# A minibinder against a RelE/ParE family toxin

The starting design is a helical, 82-residue minibinder that rests mainly on its third helix. Its target is a type II toxin-antitoxin system RelE/ParE family toxin from Verrucomicrobiaceae.

Target sequence: MRYRVVITAPADRNFRDHFQWIRDRSVQGADQWRARIIDAVRSLETDPERHALARESAAFPVSIRCLLVGKGRSAFRILFHVAGEEVRILAIRRPAQDLMNPPDAESGF

Starting binder sequence: SRLLKILKEEREEVERLYEEYKRNAEKSKKAREAVERKVAEFLKRLQKKHNLSDSQLELLEMLVYFLIPQSPEDFRRIIESQ

Folding the sequences together gives this model.
Amino acid sequence: MRYRVVITAPADRNFRDHFQWIRDRSVQGADQWRARIIDAVRSLETDPERHALARESAAFPVSIRCLLVGKGRSAFRILFHVAGEEVRILAIRRPAQDLMNPPDAESGF
Amino acid sequence: SRLLKILKEEREEVERLYEEYKRNAEKSKKAREAVERKVAEFLKRLQKKHNLSDSQLELLEMLVYFLIPQSPEDFRRIIESQ
């Protein structure tokens, strides 16, 4: 069964922001990243429910799933919801723990 | 969830944004962007009112945009269940 994949406004903004951030450092890296994200989004056309629930799912009245693209600190999380024959992409985020936050200044240890 | 409860408190404005989005989203790119700016202003107002972190604001945005394209019946059911 093939699902229709739809990208929401915040996911589109995430995509553009990440693309630009990478492009400011490497045009070729940004092009490669974009191709990888597009391929991953298209892969959700089949068997999208094979992907595990995202930790963000608890905030929603429905299941939110996560597709991980890449590995390690350069990975991205595609957050999506499956309803009927549609997949709605809600966000494209870096792992919260893998973002190199500003120094952990709030903790004195 | 706490964020759904916050949206329930604001349900009249959420419903207004939902109707405006439905009316304008397919009209033109310019009309859609204008509604999206109104959503952003609404979210910033809620961030201040409820002292939300930036992470909570991101989740709230995802939730609002999850709610907006629902059918009127599904939208009302979700908001009222909280």
């Amino acid at each position: 069964m093939r699902y229709r994949v739809v990208i929401t406004a915040p996911a589109d903004r995430n995509f553009r922001d990440h693309f630009q951030w990478i492009r400011d450092r490497s045009v070729q890296g940004a092009d490669q990243w974009r191709a990888r994200i597009i391929d991953a989004v298209r892969s959700l056309e089949t068997d999208p429910e094979r992907h595990a629930l995202a930790r963000e799912s608890a905030a929603f009245p429905v299941s939110i799933r996560c597709l991980l693209v890449g590995k390690g600190r350069s990975a991205f999380r595609i957050l999506f919801h499956v309803a009927g024959e549609e997949v709605r992409i809600l966000a494209i985020r870096r792992p919260a723990q893998d973002l190199m936050n500003p120094p952990d200044a709030e903790s004195g240890f | 969830s706490r964020l759904l409860k916050i949206l329930k408190e604001e349900r009249e404005e959420v419903e207004r944004l939902y109707e405006e989005y439905k009316r304008n989203a397919e009209k033109s790119k310019k009309a859609r962007e204008a509604v999206e700016r109104k959503v952003a202003e609404f979210l910033k107002r809620l961030q201040k009112k409820h002292n939300l972190s930036d992470s909570q604001l991101e989740l709230l945005e995802m939730l609002v945009y999850f709610l907006i394209p629902q059918s009127p019946e599904d939208f009302r059911r979700i908001i009222e269940s909280q």

The binder's Met62, Leu63 and Phe66 gather around target Phe60, in a hydrophobic patch formed by a loop and nearby strands. On either side, binder Glu58 and Glu61 form salt bridges with target Arg93 and Arg13, respectively, while Ser1 and Leu4 reach the same target loop.

Every structure and verdict here comes from computation, not from measured affinity. Each candidate is built from and compared with the current lead, initially the starting design. Mutations are always in the binder.

## Along helix 3

Glu61 touches target Pro10 and Arg13, Leu63 meets target Phe60, and Gln70, in a loop, grazes target Arg88. Do Glu61Pro, Leu63Arg and Gln70Met together predict a better, worse or equivalent binder?

A far worse one, with no reliable placement on the target. Proline may disrupt the helix, and arginine brings charge to a hydrophobic contact, but the effects cannot be separated.

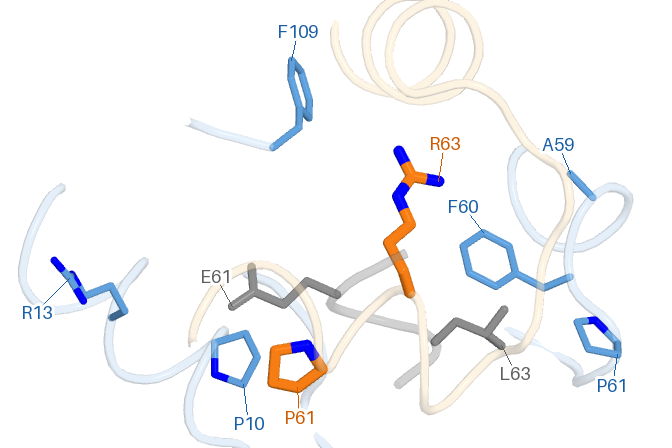
Leu63Arg and Glu61Pro near target Pro10, Arg13 and Phe60, with old side chains gray, new ones orange and target residues blue. In every panel, a dashed line is a polar contact in that particular model; the discussion ignores those that don't recur across predictions.

Is predicted binding preserved, improved or reduced when Glu58Tyr replaces the salt-bridge partner of target Arg93?

It is roughly preserved, and the lead stays. Tyrosine lies against Arg93 and target Glu56, hydrogen-bonding to the latter. Binder Met62 gains target Leu90, while Ser1 loses its hydrogen bond to the backbone of target Ala59. The gains and losses seem to balance.

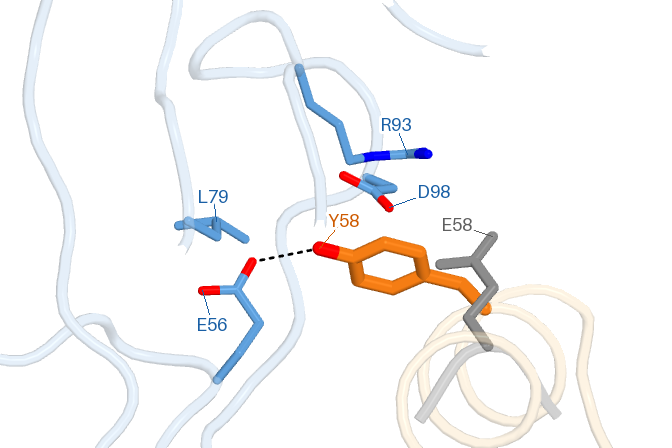
Glu58Tyr with target Glu56 and Arg93.

Met62 contacts target Phe60, Leu79 and Ala91, and Phe66 contacts target Phe60, Pro61, Val62 and His81. Is modelled binding worse or better with Met62Phe and Phe66Tyr, plus Glu61Trp beside target Pro10 and Arg13?

Far worse, and the binding mode becomes uncertain. All three side chains grow, so crowding is plausible, though no single mutation can be blamed.

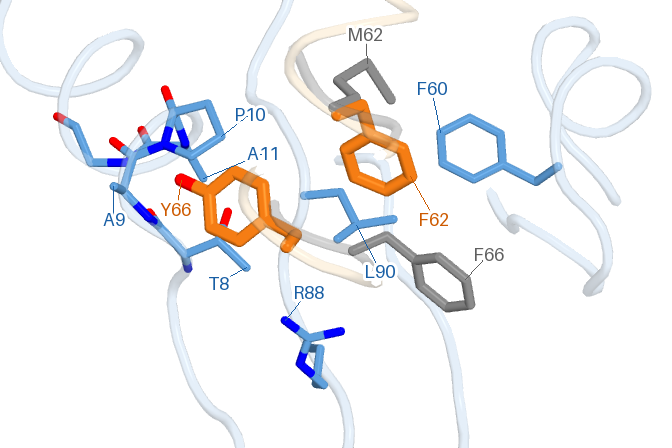
Phe66Tyr and Met62Phe, overlaid on the lead's pose, near target Pro10, Phe60 and Leu90.

Glu61Gln alone removes the charge that pairs with target Arg13. Is the expected binder better, worse or equivalent?

About equivalent, so the lead is unchanged. Glutamine keeps the contact with target Pro10 and loses the salt bridge, which therefore appears dispensable.

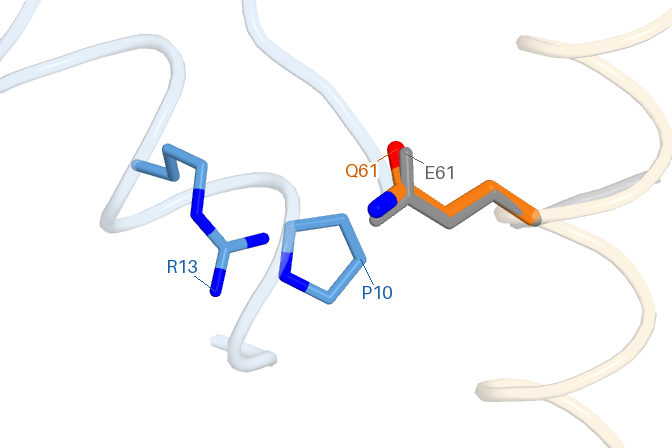
Glu61Gln with target Pro10 and Arg13.

Met62 and Leu63 share target Phe60, while Tyr65 covers target Ala9 and Pro10. Is predicted binding preserved, improved or reduced following Met62Ala, Leu63Thr and Tyr65Phe?

Reduced, with no dependable docked structure. Shortening two side chains may leave the hydrophobic patch underfilled, although the lost tyrosine hydroxyl could also matter.

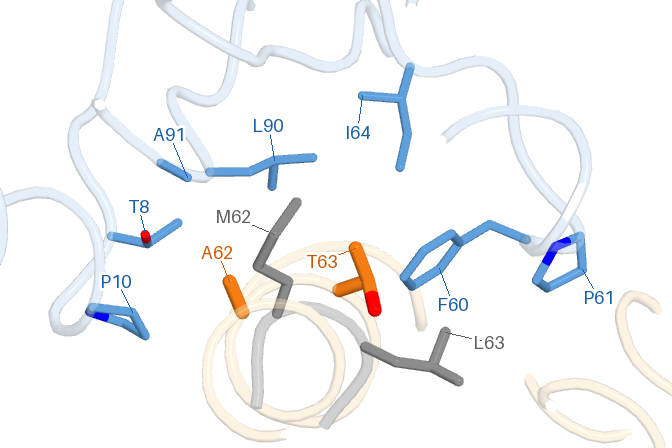
Met62Ala and Leu63Thr near target Phe60, Leu90 and Ala91.

## Around the target's Glu56 to Val62 stretch

Leu4, in helix 1, leans on target Pro61. Is computed binding worse or better with Leu4Lys?

Worse, and the candidate cannot be placed with confidence. A charged, flexible lysine is probably a poorer partner than leucine for the nonpolar proline ring.

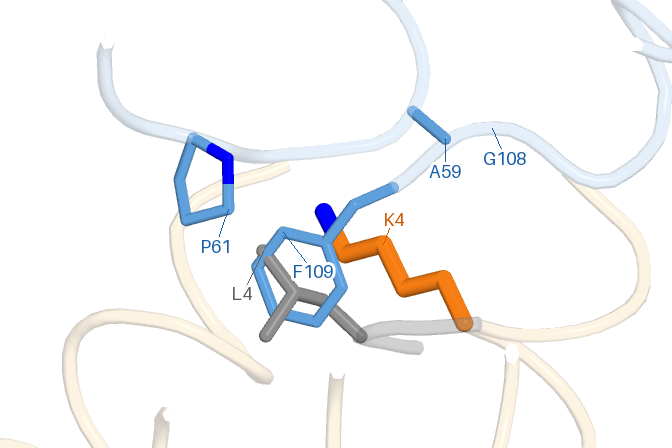
Leu4Lys near target Ala59 and Pro61.

Leu59, in helix 3, rests against target Glu56. Does Leu59Asp predict a better, worse or equivalent binder?

A roughly equivalent one, which is not adopted. Asp59 forms a salt bridge with target Arg93, while binder Glu58 trades its own bridge for a backbone hydrogen bond to that arginine. Binder Met62 also reaches target Leu90. The rearrangement may offset the lost leucine contact.

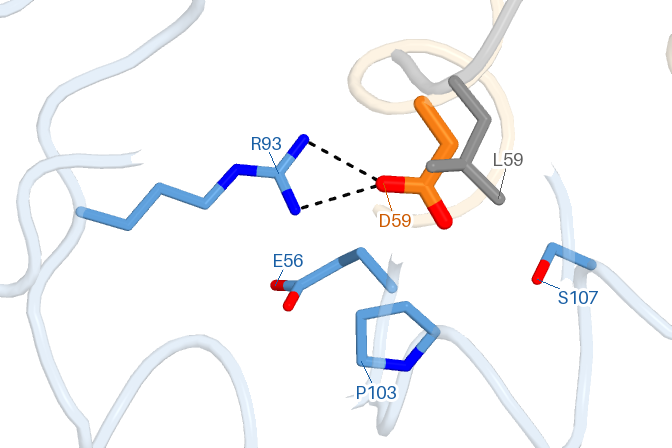
Leu59Asp with target Glu56 and Arg93.

Is expected binding preserved, improved or reduced when Leu59Ala shortens that same side chain beside target Glu56?

Reduced, leaving the pose in doubt. Alanine presumably gives up leucine's contact without offering a compensating salt bridge as aspartate does.

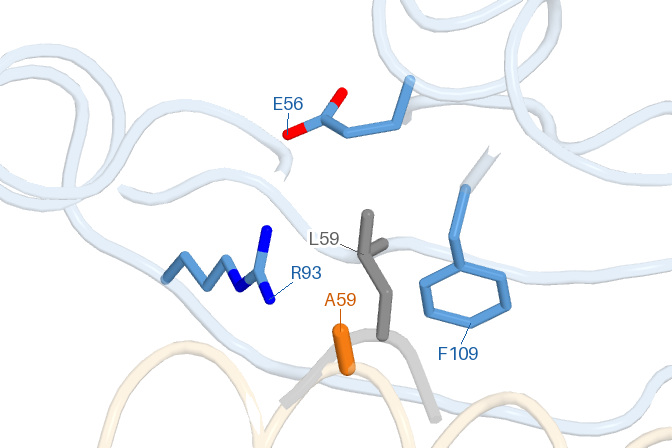
Leu59Ala near target Glu56 and Arg93.

Phe66 spans target Phe60, Pro61, Val62 and His81. Is predicted binding worse or better with Phe66Ile?

Neither; it is about unchanged, and the lead stands. The binder shifts, with Ile66 touching target Phe60, Val62 and Leu90. Binder Leu63 picks up target Pro61 as Leu4 releases it, Ser1 loses its hydrogen bond, and Met62 leaves target Ala91. The patch apparently accepts a nonaromatic hydrophobic group through a change of seating.

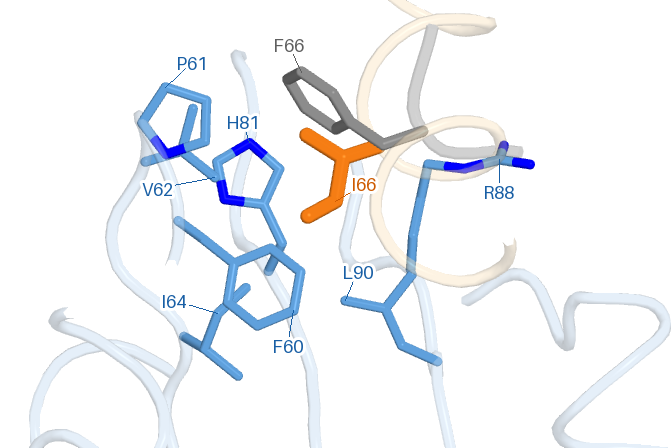
Phe66Ile among target Phe60, Val62, His81 and Leu90.

## The hydrophobic center and its flanks

Glu58 pairs with target Arg93, while Leu63 and Phe66 meet target Phe60. Do Glu58Arg, Leu63Asp and Phe66Met predict a better, worse or equivalent binder?

Far worse, with no trustworthy pose. Arginine facing arginine and aspartate beside an aromatic ring are both plausible liabilities, but neither is tested alone.

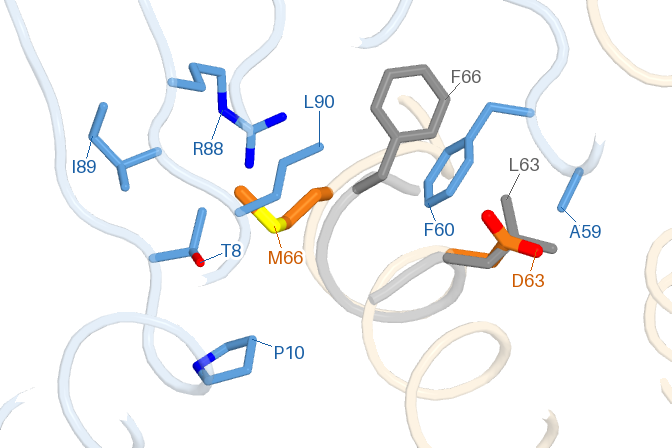
Phe66Met and Leu63Asp, overlaid on the lead's pose, near target Phe60, Arg88 and Leu90.

Leu4 touches target Pro61, Tyr65 covers target Ala9 and Pro10, and Phe66 sits in the hydrophobic patch. Is modelled binding preserved, improved or reduced following Leu4Ile, Tyr65Ser and Phe66Tyr?

Reduced, and the docking is unresolved. Serine offers little nonpolar surface, and tyrosine adds a hydroxyl to the patch. Either could contribute, as could the reshaped position 4.

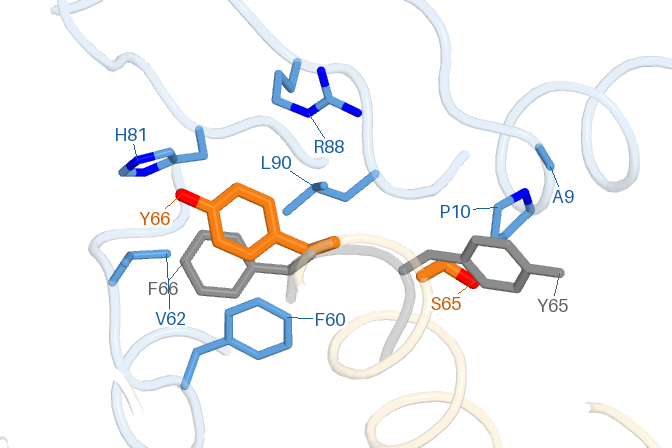
Phe66Tyr and Tyr65Ser near target Ala9, Pro10, Phe60 and His81.

Glu36, in helix 2, only brushes target Ala9. Is expected binding worse or better with Glu36Leu?

Worse, with the binder's position uncertain. So faint an original contact does not explain the decline.

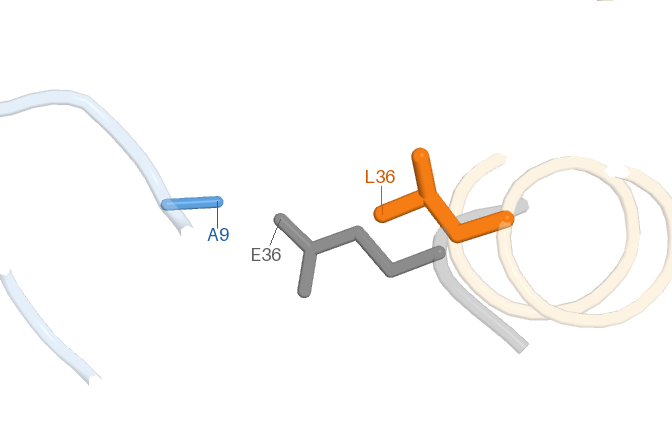
Glu36Leu beside target Ala9.

Met62 reaches target Phe60, Leu79 and Ala91. Does Met62Gln alone predict a better, worse or equivalent binder?

A worse one, lacking a convincing pose. Glutamine is close to methionine in size, which suggests that its polar amide is what suits this nonpolar site poorly.

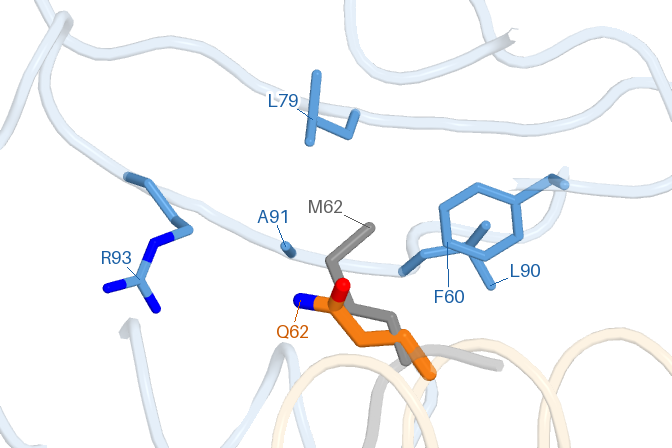
Met62Gln among target Phe60, Leu79, Leu90 and Ala91.

## The ends of helix 3 and the supporting helices

Ser55, early in helix 3, has no lasting contact with the target. Is predicted binding preserved, improved or reduced following Ser55Asp?

Improved, and this candidate becomes the current lead. Asp55 forms a salt bridge with target Arg93, probably helping because it adds an interaction without sacrificing an existing one.

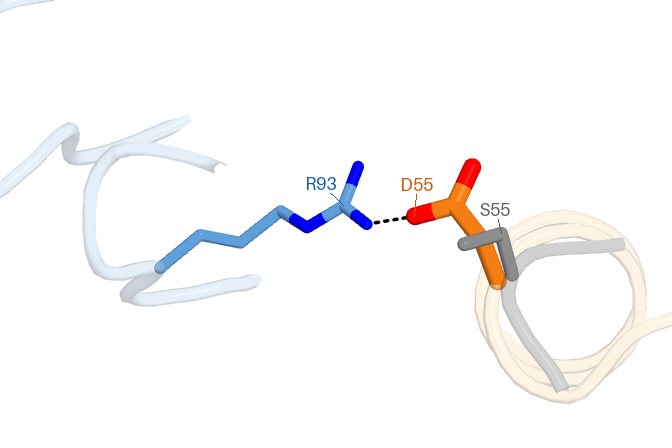
Ser55Asp with target Arg93.

Leu59 still lies against target Glu56. Is computed binding worse or better with Leu59Ile?

Far better, so the current lead now carries Asp55 and Ile59. Isoleucine touches the same Glu56. Its branching closer to the backbone may give a snugger fit, but the contacts alone do not account for so large a gain.

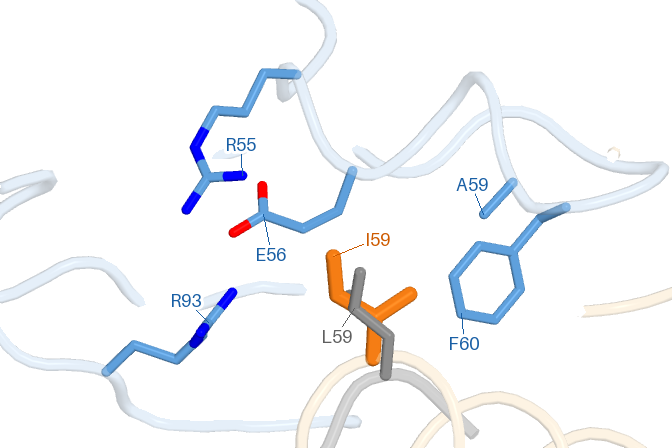
Leu59Ile near target Arg55, Glu56 and Arg93.

Arg11, in helix 1, makes no consistent target contact. Does Arg11Ser predict a better, worse or equivalent binder?

A worse one, and it is discarded. Serine makes no consistent contact either, so the interface offers no explanation. Its weaker preference for helices is one possibility.

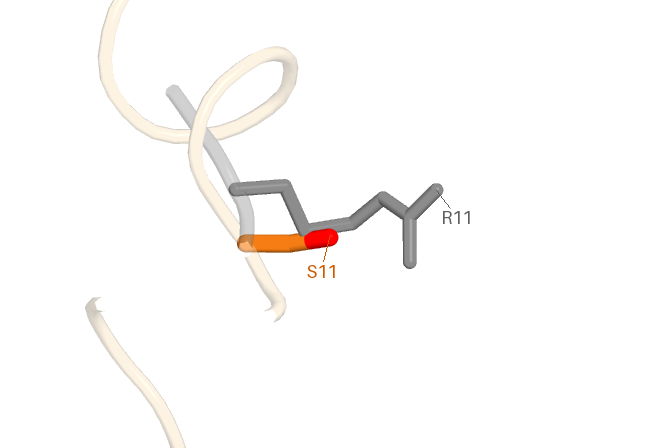
Arg11Ser, with no target residue close enough to be drawn.

Ile59 sits against target Glu56, a helical turn from binder Asp55. Is expected binding preserved, improved or reduced following Ile59Asp?

Greatly reduced, so isoleucine stays. Asp59 pairs with target Arg93 but lies near the like-charged Glu56, which binder Met62 now touches. Asp55 loses the bridges it makes in the lead to target Arg55 and Arg93. Aspartate roughly matched leucine earlier, but here it replaces the more favorable isoleucine and seems to compete with Asp55.

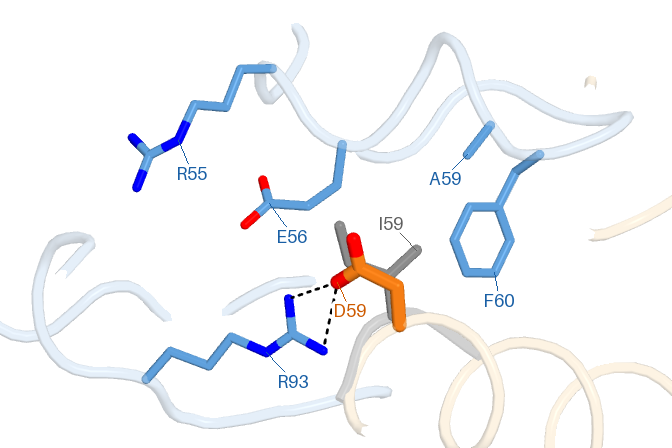
Ile59Asp near target Arg55, Glu56 and Arg93.

Glu15 in helix 1 and Lys44 in helix 2 have no stable target contacts, while Pro69, at the end of helix 3, meets target Arg88. Is predicted binding worse or better with Glu15Arg, Lys44Ala and Pro69Leu?

Better, making this candidate the current lead. Leu69 keeps the Arg88 contact, and Arg15 and Ala44 remain uninvolved with the target. Leucine may suit the arginine's aliphatic stem, or the mutations may steady the binder's helices; the credit cannot be divided.

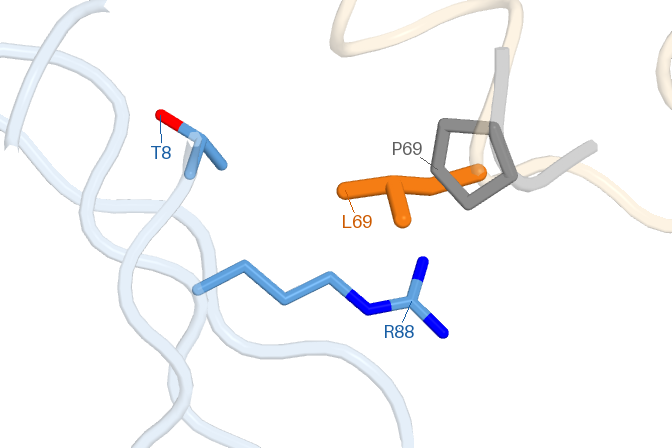
Pro69Leu with target Thr8 and Arg88.

## What this target wants

The best design overall carries Glu15Arg, Lys44Ala, Ser55Asp, Leu59Ile and Pro69Leu. It is predicted to bind far better than the start, with a confidently modelled interface.

Final binder sequence: SRLLKILKEEREEVRRLYEEYKRNAEKSKKAREAVERKVAEFLARLQKKHNLSDDQLEILEMLVYFLILQSPEDFRRIIESQ

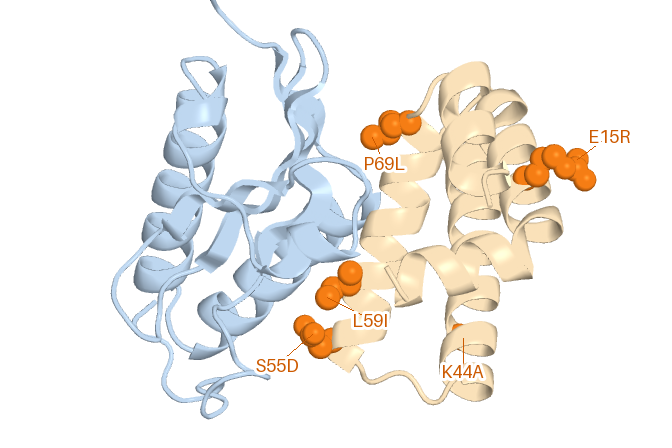
The final complex, with the target pale blue, the binder pale orange and side chains that differ from the start as orange spheres.

The predictions favor a hydrophobic center on helix 3, with Met62, Leu63 and Phe66 around target Phe60. Isoleucine is tolerated at 66, and the case for Leu63 rests on combined mutations. Binder Leu4 and Ile78 add nonpolar cover for target Pro61, Tyr65 covers target Ala9 and Pro10, and Leu69 meets target Arg88.

At the charged edge, they favor aspartate at binder position 55, facing target Arg55 and Arg93 despite nearby target Asp98, together with isoleucine at 59 against target Glu56. Binder positions 58 and 61 appear more forgiving, accepting tyrosine and glutamine, respectively.

The predictions argue against glutamine at binder position 62, lysine at 4, alanine at 59, and a second aspartate at 59 beside Asp55. They also disfavor Arg11Ser and Glu36Leu, so a residue with little target contact is not necessarily free to change.